Minibinder variants against a NifU N-terminal domain-containing protein

The target is the NIF system FeS cluster assembly NifU N-terminal domain-containing protein from Mesomycoplasma conjunctivae, and the binder is an 81-residue minibinder.

Target sequence: MQSANNLVNDETVCKTGQFYYNNYCDDAIALEIEIKNGKIVQVKTCAHGCTILKSAANLIANQILDKNLQDVKKLLSDYQKMLENQEINLDLQDLNALVNTKNHKNRLVCATLFSVAIREKIKEFEDG

Starting design: MNKKLEALMALVRRAQERLERGEIDENFLAALSIAYDDVVDEAEEDDGGDGEFIRRILRPLRYLLDRLIYEYRRRRRRRRQ

Modelled complex:
């Protein structure tokens, strides 16, 4: 049974996507976003690596769908603050499961890789 | 501590709802298991750790998480048949 909430491992993105890496483990993430009328209308991802990376990617992708870019930037900013401060933010809902990743070596990097990739894709859209 | 436990309990409840709707996310279940372990570690590190608190709250929550993981795996196997 396939879940609409599992947006990881899109075949096309896995074959042709631009991958973002970190240097501490085998984590790799690629993504494509589609923006219409200033809103994210589609997110496709391919993630290889740890559970934290895959969880963050899927959870963020689900929460940014149908949001305008300003709200997406706020969500990513709030997420980064939650990770750094290790404090629950109720607006982040399921992402709060990741609140203590800073306590674990290299897991903070896993938790932030997808958000970095999203920010770069948004910047590319806005610059282009 | 109490805010993180409350958040974890809400997250587990949402996982149950998703299982009932057939919208299971194995990455989310894995994240919940990690979050649970983090809450246990913080409770054990707290100088005022309370065995009653652990027995009344954390153990039943562990059992519920294990049941959700079992149900996910069972449903995954049935789809492969």
């Amino acid at each position: 049974m396939q879940s609409a909430n599992n947006l990881v491992n899109d075949e096309t993105v896995c074959k042709t996507g631009q991958f973002y890496y970190n240097n501490y483990c085998d984590d790799a993430i690629a993504l494509e976003i589609e923006i219409k009328n200033g809103k994210i209308v589609q997110v496709k991802t391919c993630a290889h690596g740890c559970t934290i990376l895959k969880s963050a990617a899927n959870l963020i992708a689900n929460q940014i769908l149908d949001k305008n870019l300003q709200d997406v930037k706020k969500l990513l900013s709030d997420y980064q603050k939650m990770l750094e401060n290790q404090e629950i933010n109720l607006d982040l809902q399921d992402l709060n499961a990741l609140v203590n990743t800073k306590n674990h070596k290299n897991r903070l990097v896993c938790a932030t890789l997808f958000s970095v990739a999203i920010r770069e894709k948004i910047k590319e859209f806005e610059d282009g | 501590m109490n805010k993180k436990l409350e958040a974890l309990m809400a997250l587990v409840r949402r996982a149950q709802e998703r299982l009932e709707r057939g919208e299971i996310d194995e990455n989310f279940l894995a994240a919940l298991s990690i979050a649970y372990d983090d809450v246990v570690d913080e409770a054990e590190e707290d100088d005022g750790g309370d065995g009653e608190f652990i027995r009344r709250i954390l153990r039943p929550l562990r059992y519920l998480l294990d049941r959700l993981i079992y149900e996910y795996r069972r449903r995954r196997r049935r789809r492969r048949q």

Nothing here has been measured in a lab: the structures come from a prediction model, and the effect of each mutation is called from that model's own score for the interface.

The first variant changes Ile24 to Met in the loop between the binder's helices 1 and 2. It ranks worse than the starting design, which stays the working design. Ile24 has no steady contact with the target, and with Met24 the model no longer places this part of the binder confidently. Both side chains are hydrophobic and similar in size, and the contacts do not explain the drop.

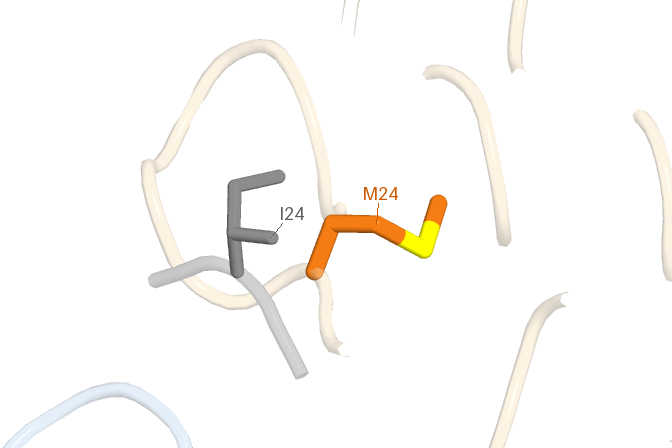
Close-up of Ile24 to Met, with the old side chain gray and the new one orange; no target residue is close enough to be drawn. The close-ups each come from a single predicted structure, whose polar contacts are dashed; the description keeps to bonds found in a majority of the models.

Next, Asn27 to Tyr, on the binder's helix 2. Predicted binding is improved by a large margin, and Tyr27 enters the working design. Asn27 rests against the target's Lys54 and Ser55, while its backbone hydrogen-bonds to Ser55. Tyr27 keeps that backbone bond and spreads over the target's Asn6, Val8, Lys54 and Asn58. Elsewhere, binder Leu11 loses contact with target Asp94, and Ala30 with Thr51. The likely reason for the gain is size: a large aromatic ring covers more of this mixed surface than a small amide can.

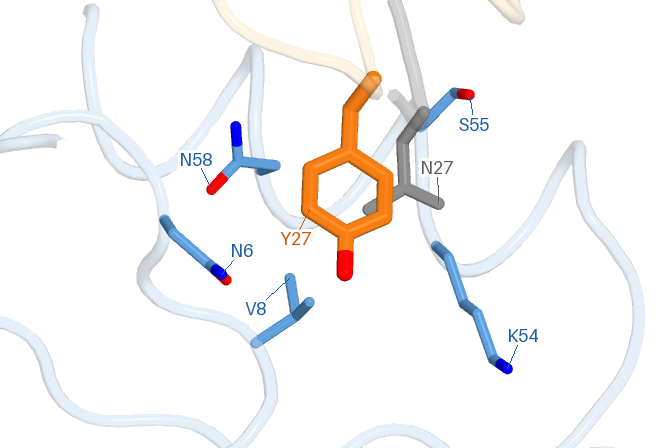
Close-up of Asn27 to Tyr with the target's Asn6, Val8, Lys54, Ser55 and Asn58.

Arg18 to Trp, on helix 1, is the following mutation. It ranks far worse, so Arg18 stays. In the working design, Arg18 forms a salt bridge with the target's Asp94. Trp18 carries no charge to replace it, and the model gives no reliable placement for the new side chain. Losing the positive partner for Asp94 probably accounts for much of the damage.

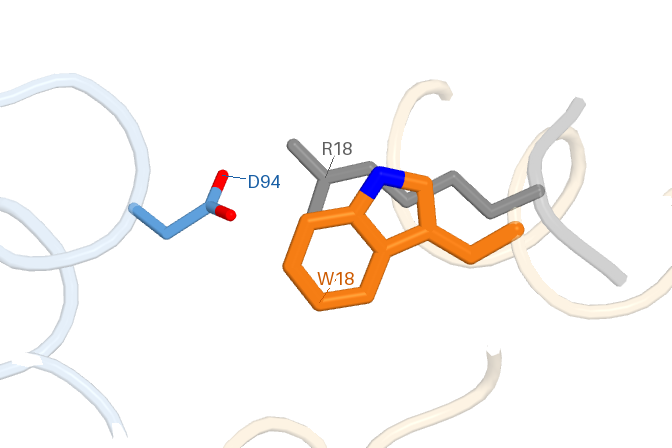
Close-up of Arg18 to Trp with the target's Asp94.

Asp25 to Asn lies in the loop just before helix 2. This variant ranks better and becomes the working design, now with Asn25 and Tyr27. Asp25 only grazes the target's Ser3, Asn5, Asn58 and Asn62, whereas Asn25 hydrogen-bonds to Asn58. A neutral amide seems to suit this polar, uncharged patch better than a negative charge does.

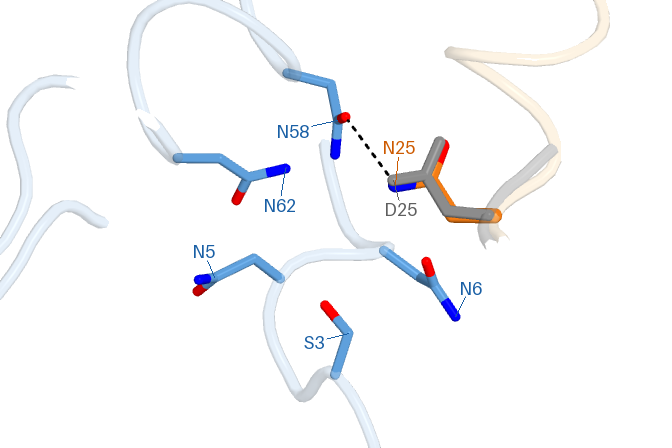
Close-up of Asp25 to Asn with the target's Ser3, Asn5, Asn6, Asn58 and Asn62.

On helix 1, Ala7 to Val is expected to reduce affinity, and the working design keeps Ala7. The contacts at the site itself grow: Ala7 touches the target's Ile88, and Val7 reaches both Ile88 and Asn96. Around it, binder Lys3 gains Ile88, while Leu11 and Arg14 gain contact with Asp94. In exchange, Lys4 loses Asn100, Leu11 loses Asn96 and Glu23 loses Met1. The larger side chain may disturb its neighbors more than its own contact repays.

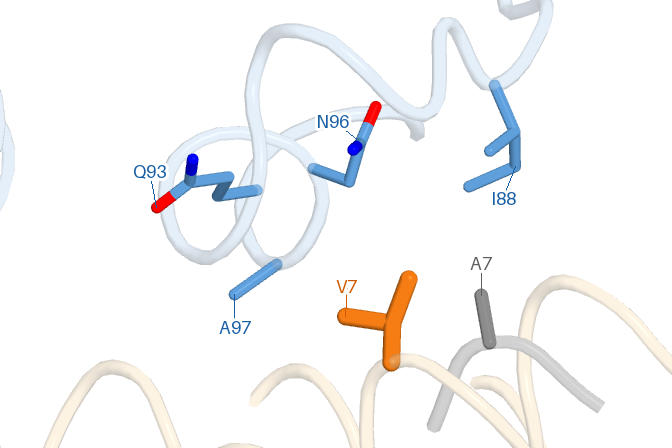
Close-up of Ala7 to Val with the target's Ile88, Gln93, Asn96 and Ala97.

Three mutations come together in the next variant: Asn2 to Arg near the binder's start, and Lys4 to Leu and Ala10 to Arg on helix 1. Predicted binding is reduced, and none of the three is kept. Lys4 hydrogen-bonds to the target's Asn100 and lies against Val99 and Asn100; Leu4 cannot make that bond and has only slight contact with the same two residues. Position 2 has no steady contact before or after, and Arg10 just reaches Leu90. Glu23 also loses Met1. The lost hydrogen bond is a plausible cause, but this variant cannot separate the three mutations.

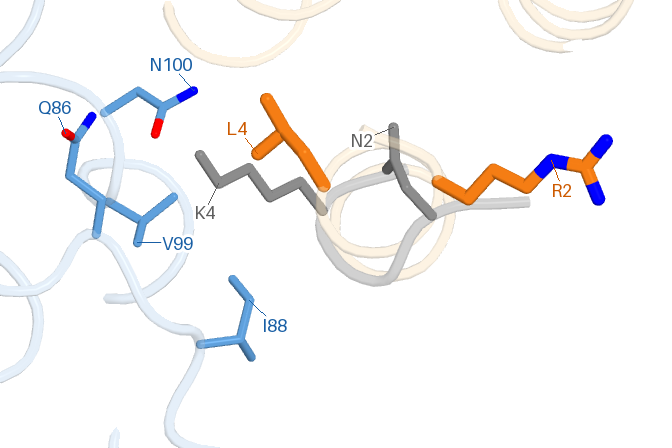
Close-up of Lys4 to Leu and Asn2 to Arg with the target's Gln86, Ile88, Val99 and Asn100.

Leu11 to Met, on helix 1, leaves predicted binding essentially unchanged, and the working design keeps Leu11. Leu11 sits against the target's Asn96 and Ala97; Met11 keeps Ala97 but trades Asn96 for Asp94. Lys3 gains Ile88 and Arg14 gains Gln93, while Lys4 loses Asn100, Arg18 loses its salt bridge with Asp94 and Glu23 loses Met1. With two hydrophobic side chains of similar size, these gains and losses appear to balance.

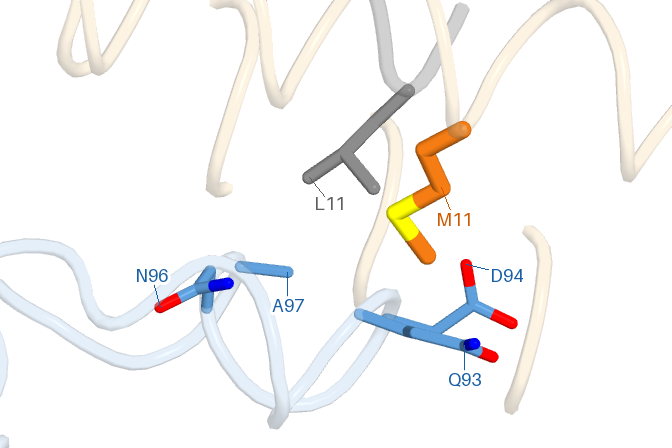
Close-up of Leu11 to Met with the target's Gln93, Asp94, Asn96 and Ala97.

Ala31 to Gly is a change in the middle of helix 2. The variant ranks far worse, and Ala31 remains. Ala31 makes only light contact with the target's Ser55, Leu59, Ala97 and Leu98, yet with Gly31 the model loses confidence in the placement here. Glycine is flexible and tends to weaken helices, so the harm may come through the helix rather than through the few contacts lost.

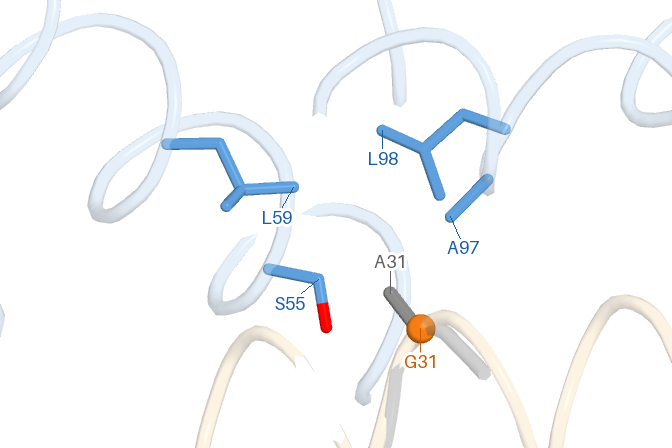
Close-up of Ala31 to Gly with the target's Ser55, Leu59, Ala97 and Leu98.

Another variant combines Ala7 to Val and Leu11 to Met on helix 1 with Leu32 to Ile on helix 2. It ranks better, and all three mutations are carried into the working design. Val7 touches the target's Ile88 and Asn96, and Met11 touches Asp94 and Ala97, just as each does alone. Leu32 grazes Ala97, while Ile32 has no steady contact. The binder also shifts on the target: Lys3 gains Ile88 and Asp38 gains a hydrogen bond to Asn100, while Lys4 gives up Val99 and Asn100, including its hydrogen bond. Neither Val7 nor Met11 improves the ranking alone, so the benefit may depend on the combination, on Ile32 or on the shift; the variant does not say which.

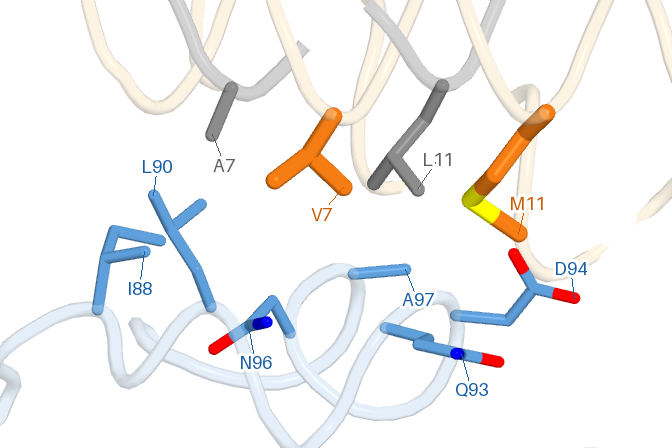
Close-up of Leu11 to Met and Ala7 to Val with the target's Ile88, Leu90, Gln93, Asp94, Asn96 and Ala97.

On helix 3, Gly49 to Pro, Glu52 to Arg and Arg76 to Glu are made together. The variant ranks about level with the working design, which does not change. None of these positions has a steady contact with the target before or after, which fits the lack of effect, even with two charges reversed.

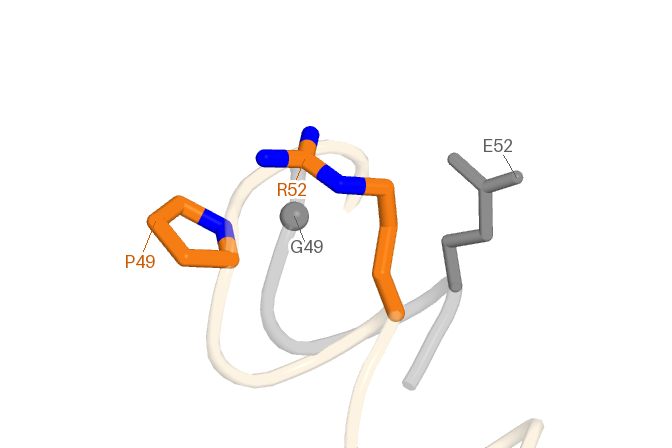
Close-up of Gly49 to Pro and Glu52 to Arg; no target residue is close enough to be drawn.

Lys4 to Leu now appears alone on helix 1. Predicted binding is unchanged, and Lys4 stays. In the shifted pose, Lys4 touches only the target's Ile88 and no longer bonds to Asn100. Leu4 touches Ile88 and Val99. With no polar partner left for the lysine, a hydrophobic side chain seems to do equally well.

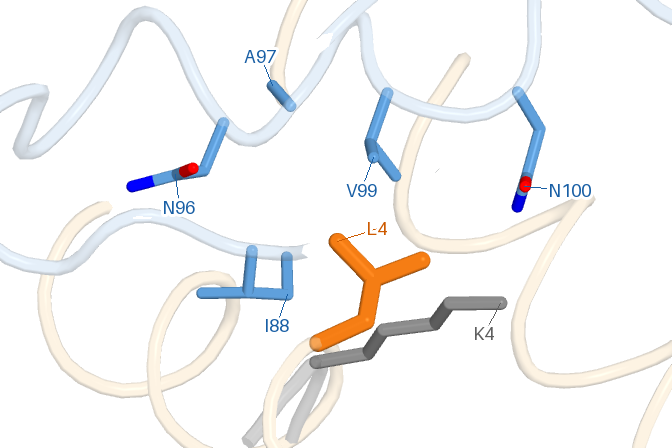
Close-up of Lys4 to Leu with the target's Ile88, Asn96, Ala97, Val99 and Asn100.

Arg76 to Glu, on helix 3, is also tested by itself. It makes no real difference to the ranking, and Arg76 is kept. Neither side chain has a steady contact with the target, so even a reversed charge seems to go unnoticed this far from the interface.

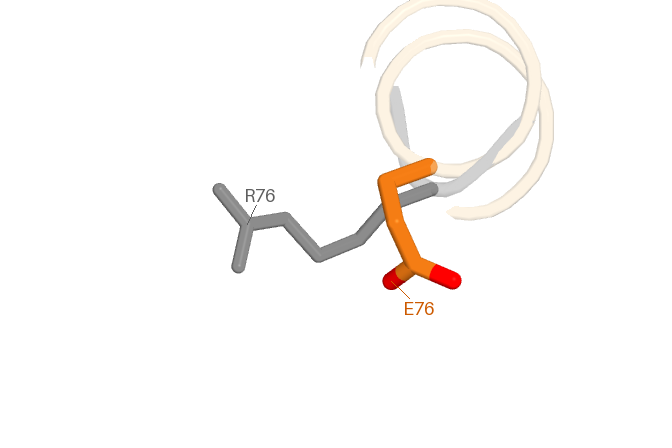
Close-up of Arg76 to Glu; no target residue is close enough to be drawn.

With Ala10 to Arg on helix 1, the ranking again holds about steady, and the working design keeps Ala10. Neither residue has a steady contact with the target. The long, charged arginine apparently finds no partner here, but does no harm either.

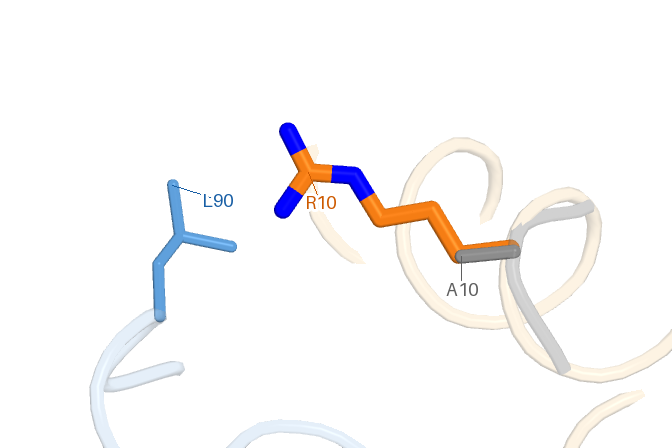
Close-up of Ala10 to Arg with the target's Leu90.

Glu23 to Ile falls in the loop between helices 1 and 2. It is expected to leave affinity about where it was, and Glu23 remains. Glu23 has only a slight contact with the target's Met1, and Ile23 has no steady one. Such a weak contact appears to cost little when it goes.

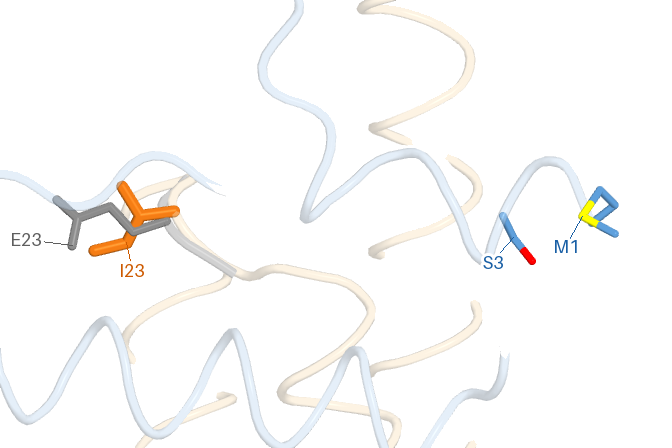
Close-up of Glu23 to Ile with the target's Met1 and Ser3.

The next variant joins Asn25 to Ser in the loop with Tyr27 to Glu and Asp38 to Glu on helix 2. It ranks worse, and the working design is unaltered. Most contacts survive. Asn25 lightly touches the target's Leu7 and Asn58, and Ser25 hydrogen-bonds to Asn58. Glu27 still lies against Val8 and Lys54, adds Asn58 and keeps the backbone bond to Ser55. Glu38 holds Asn100 as Asp38 does. The loss of the aromatic ring at position 27 is a reasonable suspect, but the contacts do not settle it, and the three mutations are not separated.

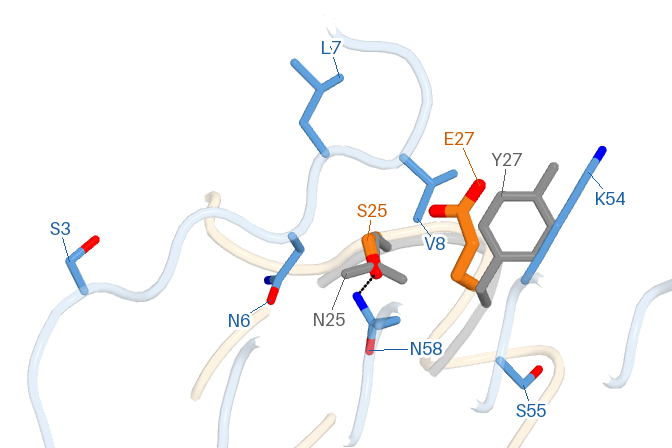
Close-up of Tyr27 to Glu and Asn25 to Ser with the target's Ser3, Leu7, Val8, Lys54, Ser55 and Asn58.

Lys4 to Leu, Ile24 to Asn and Tyr27 to Ser are then combined. Predicted binding is reduced, and none is carried forward. Ser27 keeps the backbone bond to the target's Ser55 and touches Asn58, but gives up Val8 and Lys54. Leu4 moves from Ile88 to Val99, and position 24 has no steady contact either way. Ile34 gains Leu98, Phe28 loses Leu59, and the hydrogen bond of Asp38 passes from Asn100 to His104. Since Leu4 alone is neutral, suspicion falls on the other two, perhaps on the small serine that replaces a broad ring.

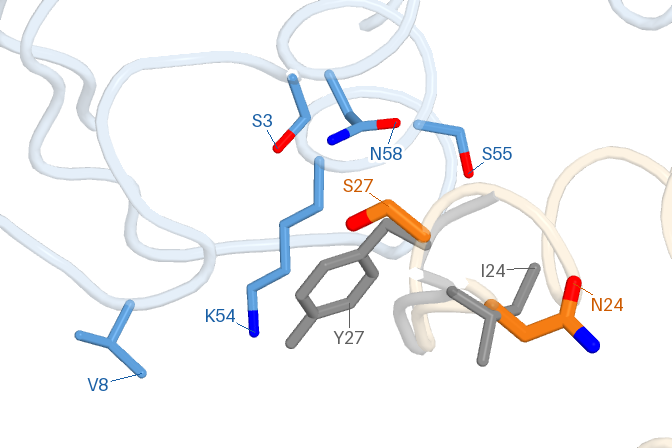
Close-up of Tyr27 to Ser and Ile24 to Asn with the target's Ser3, Val8, Lys54, Ser55 and Asn58.

Arg14 to Glu and Arg18 to Gln on helix 1 are joined by Phe28 to Ala on helix 2. This variant ranks far worse, and the working design stands. Arg14 and Arg18 both form salt bridges with the target's Asp94, and Phe28 covers Leu59 and Asp94. None of the replacements is placed confidently. Glu14 would set a negative charge near Asp94, Gln18 is neutral and Ala28 is much smaller, so all three could contribute; their shares are unknown.

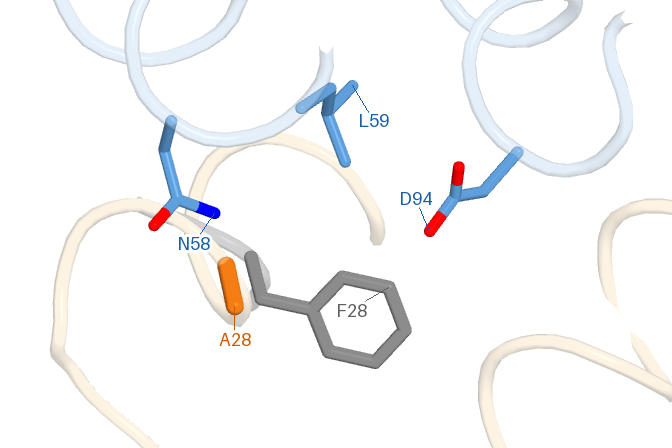
Close-up of Phe28 to Ala with the target's Asn58, Leu59 and Asp94.

The best design overall is therefore the one carrying Ala7 to Val, Leu11 to Met, Asp25 to Asn, Asn27 to Tyr and Leu32 to Ile. It ranks far better than the starting design, and its predicted interface is confident.

Final design: MNKKLEVLMAMVRRAQERLERGEINEYFLAAISIAYDDVVDEAEEDDGGDGEFIRRILRPLRYLLDRLIYEYRRRRRRRRQ

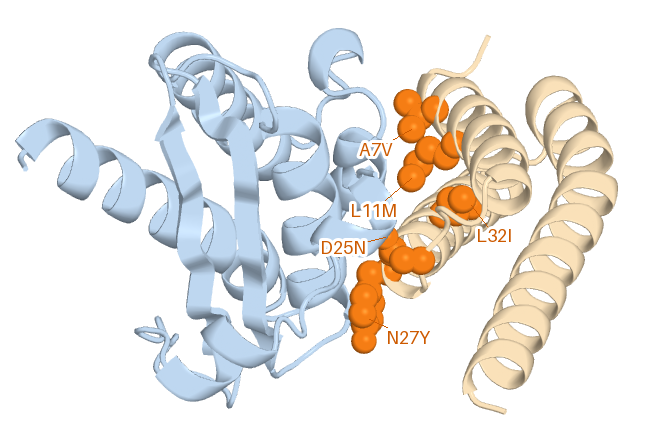
The whole final complex, with the target pale blue, the binder pale orange and the side chains that differ from the start shown as orange spheres.

What this target wants, according to the predictions, is a binder that meets it with helices 1 and 2. Position 27 favors a large aromatic side chain: Tyr is far ahead of Asn there, and the variants with Glu or Ser rank worse, though each includes other mutations. Close by, position 25 favors neutral Asn over Asp beside the target's Asn58.

The target's Asp94 calls for positive charge. Keeping Arg18 is well supported, since Trp alone is predicted to be very harmful. Arg14 makes the same salt bridge, and Phe28 adds a hydrophobic face against Leu59 and Asp94, but these two were changed only together with Arg18, so their separate worth is open.

Small and medium hydrophobic side chains suit the stretch facing Ile88, Asn96 and Ala97, but they depend on one another. Val7 alone is predicted to hurt and Met11 alone to do nothing, yet both belong to the favored combination with Ile32. Ala31 should not become glycine. Asp38 is worth keeping for its hydrogen bond to Asn100, although it was never tested alone.

Position 4 accepts Lys or Leu in the final pose. Positions 10 and 23, and Arg76 on helix 3, tolerate the changes tried and offer little to gain. Position 24 deserves more caution: it has no steady contact, yet Met alone is predicted to weaken binding. The predictions favor keeping the arginines near Asp94 and the aromatic ring at 27, and testing hydrophobic changes on helix 1 in combination as well as singly.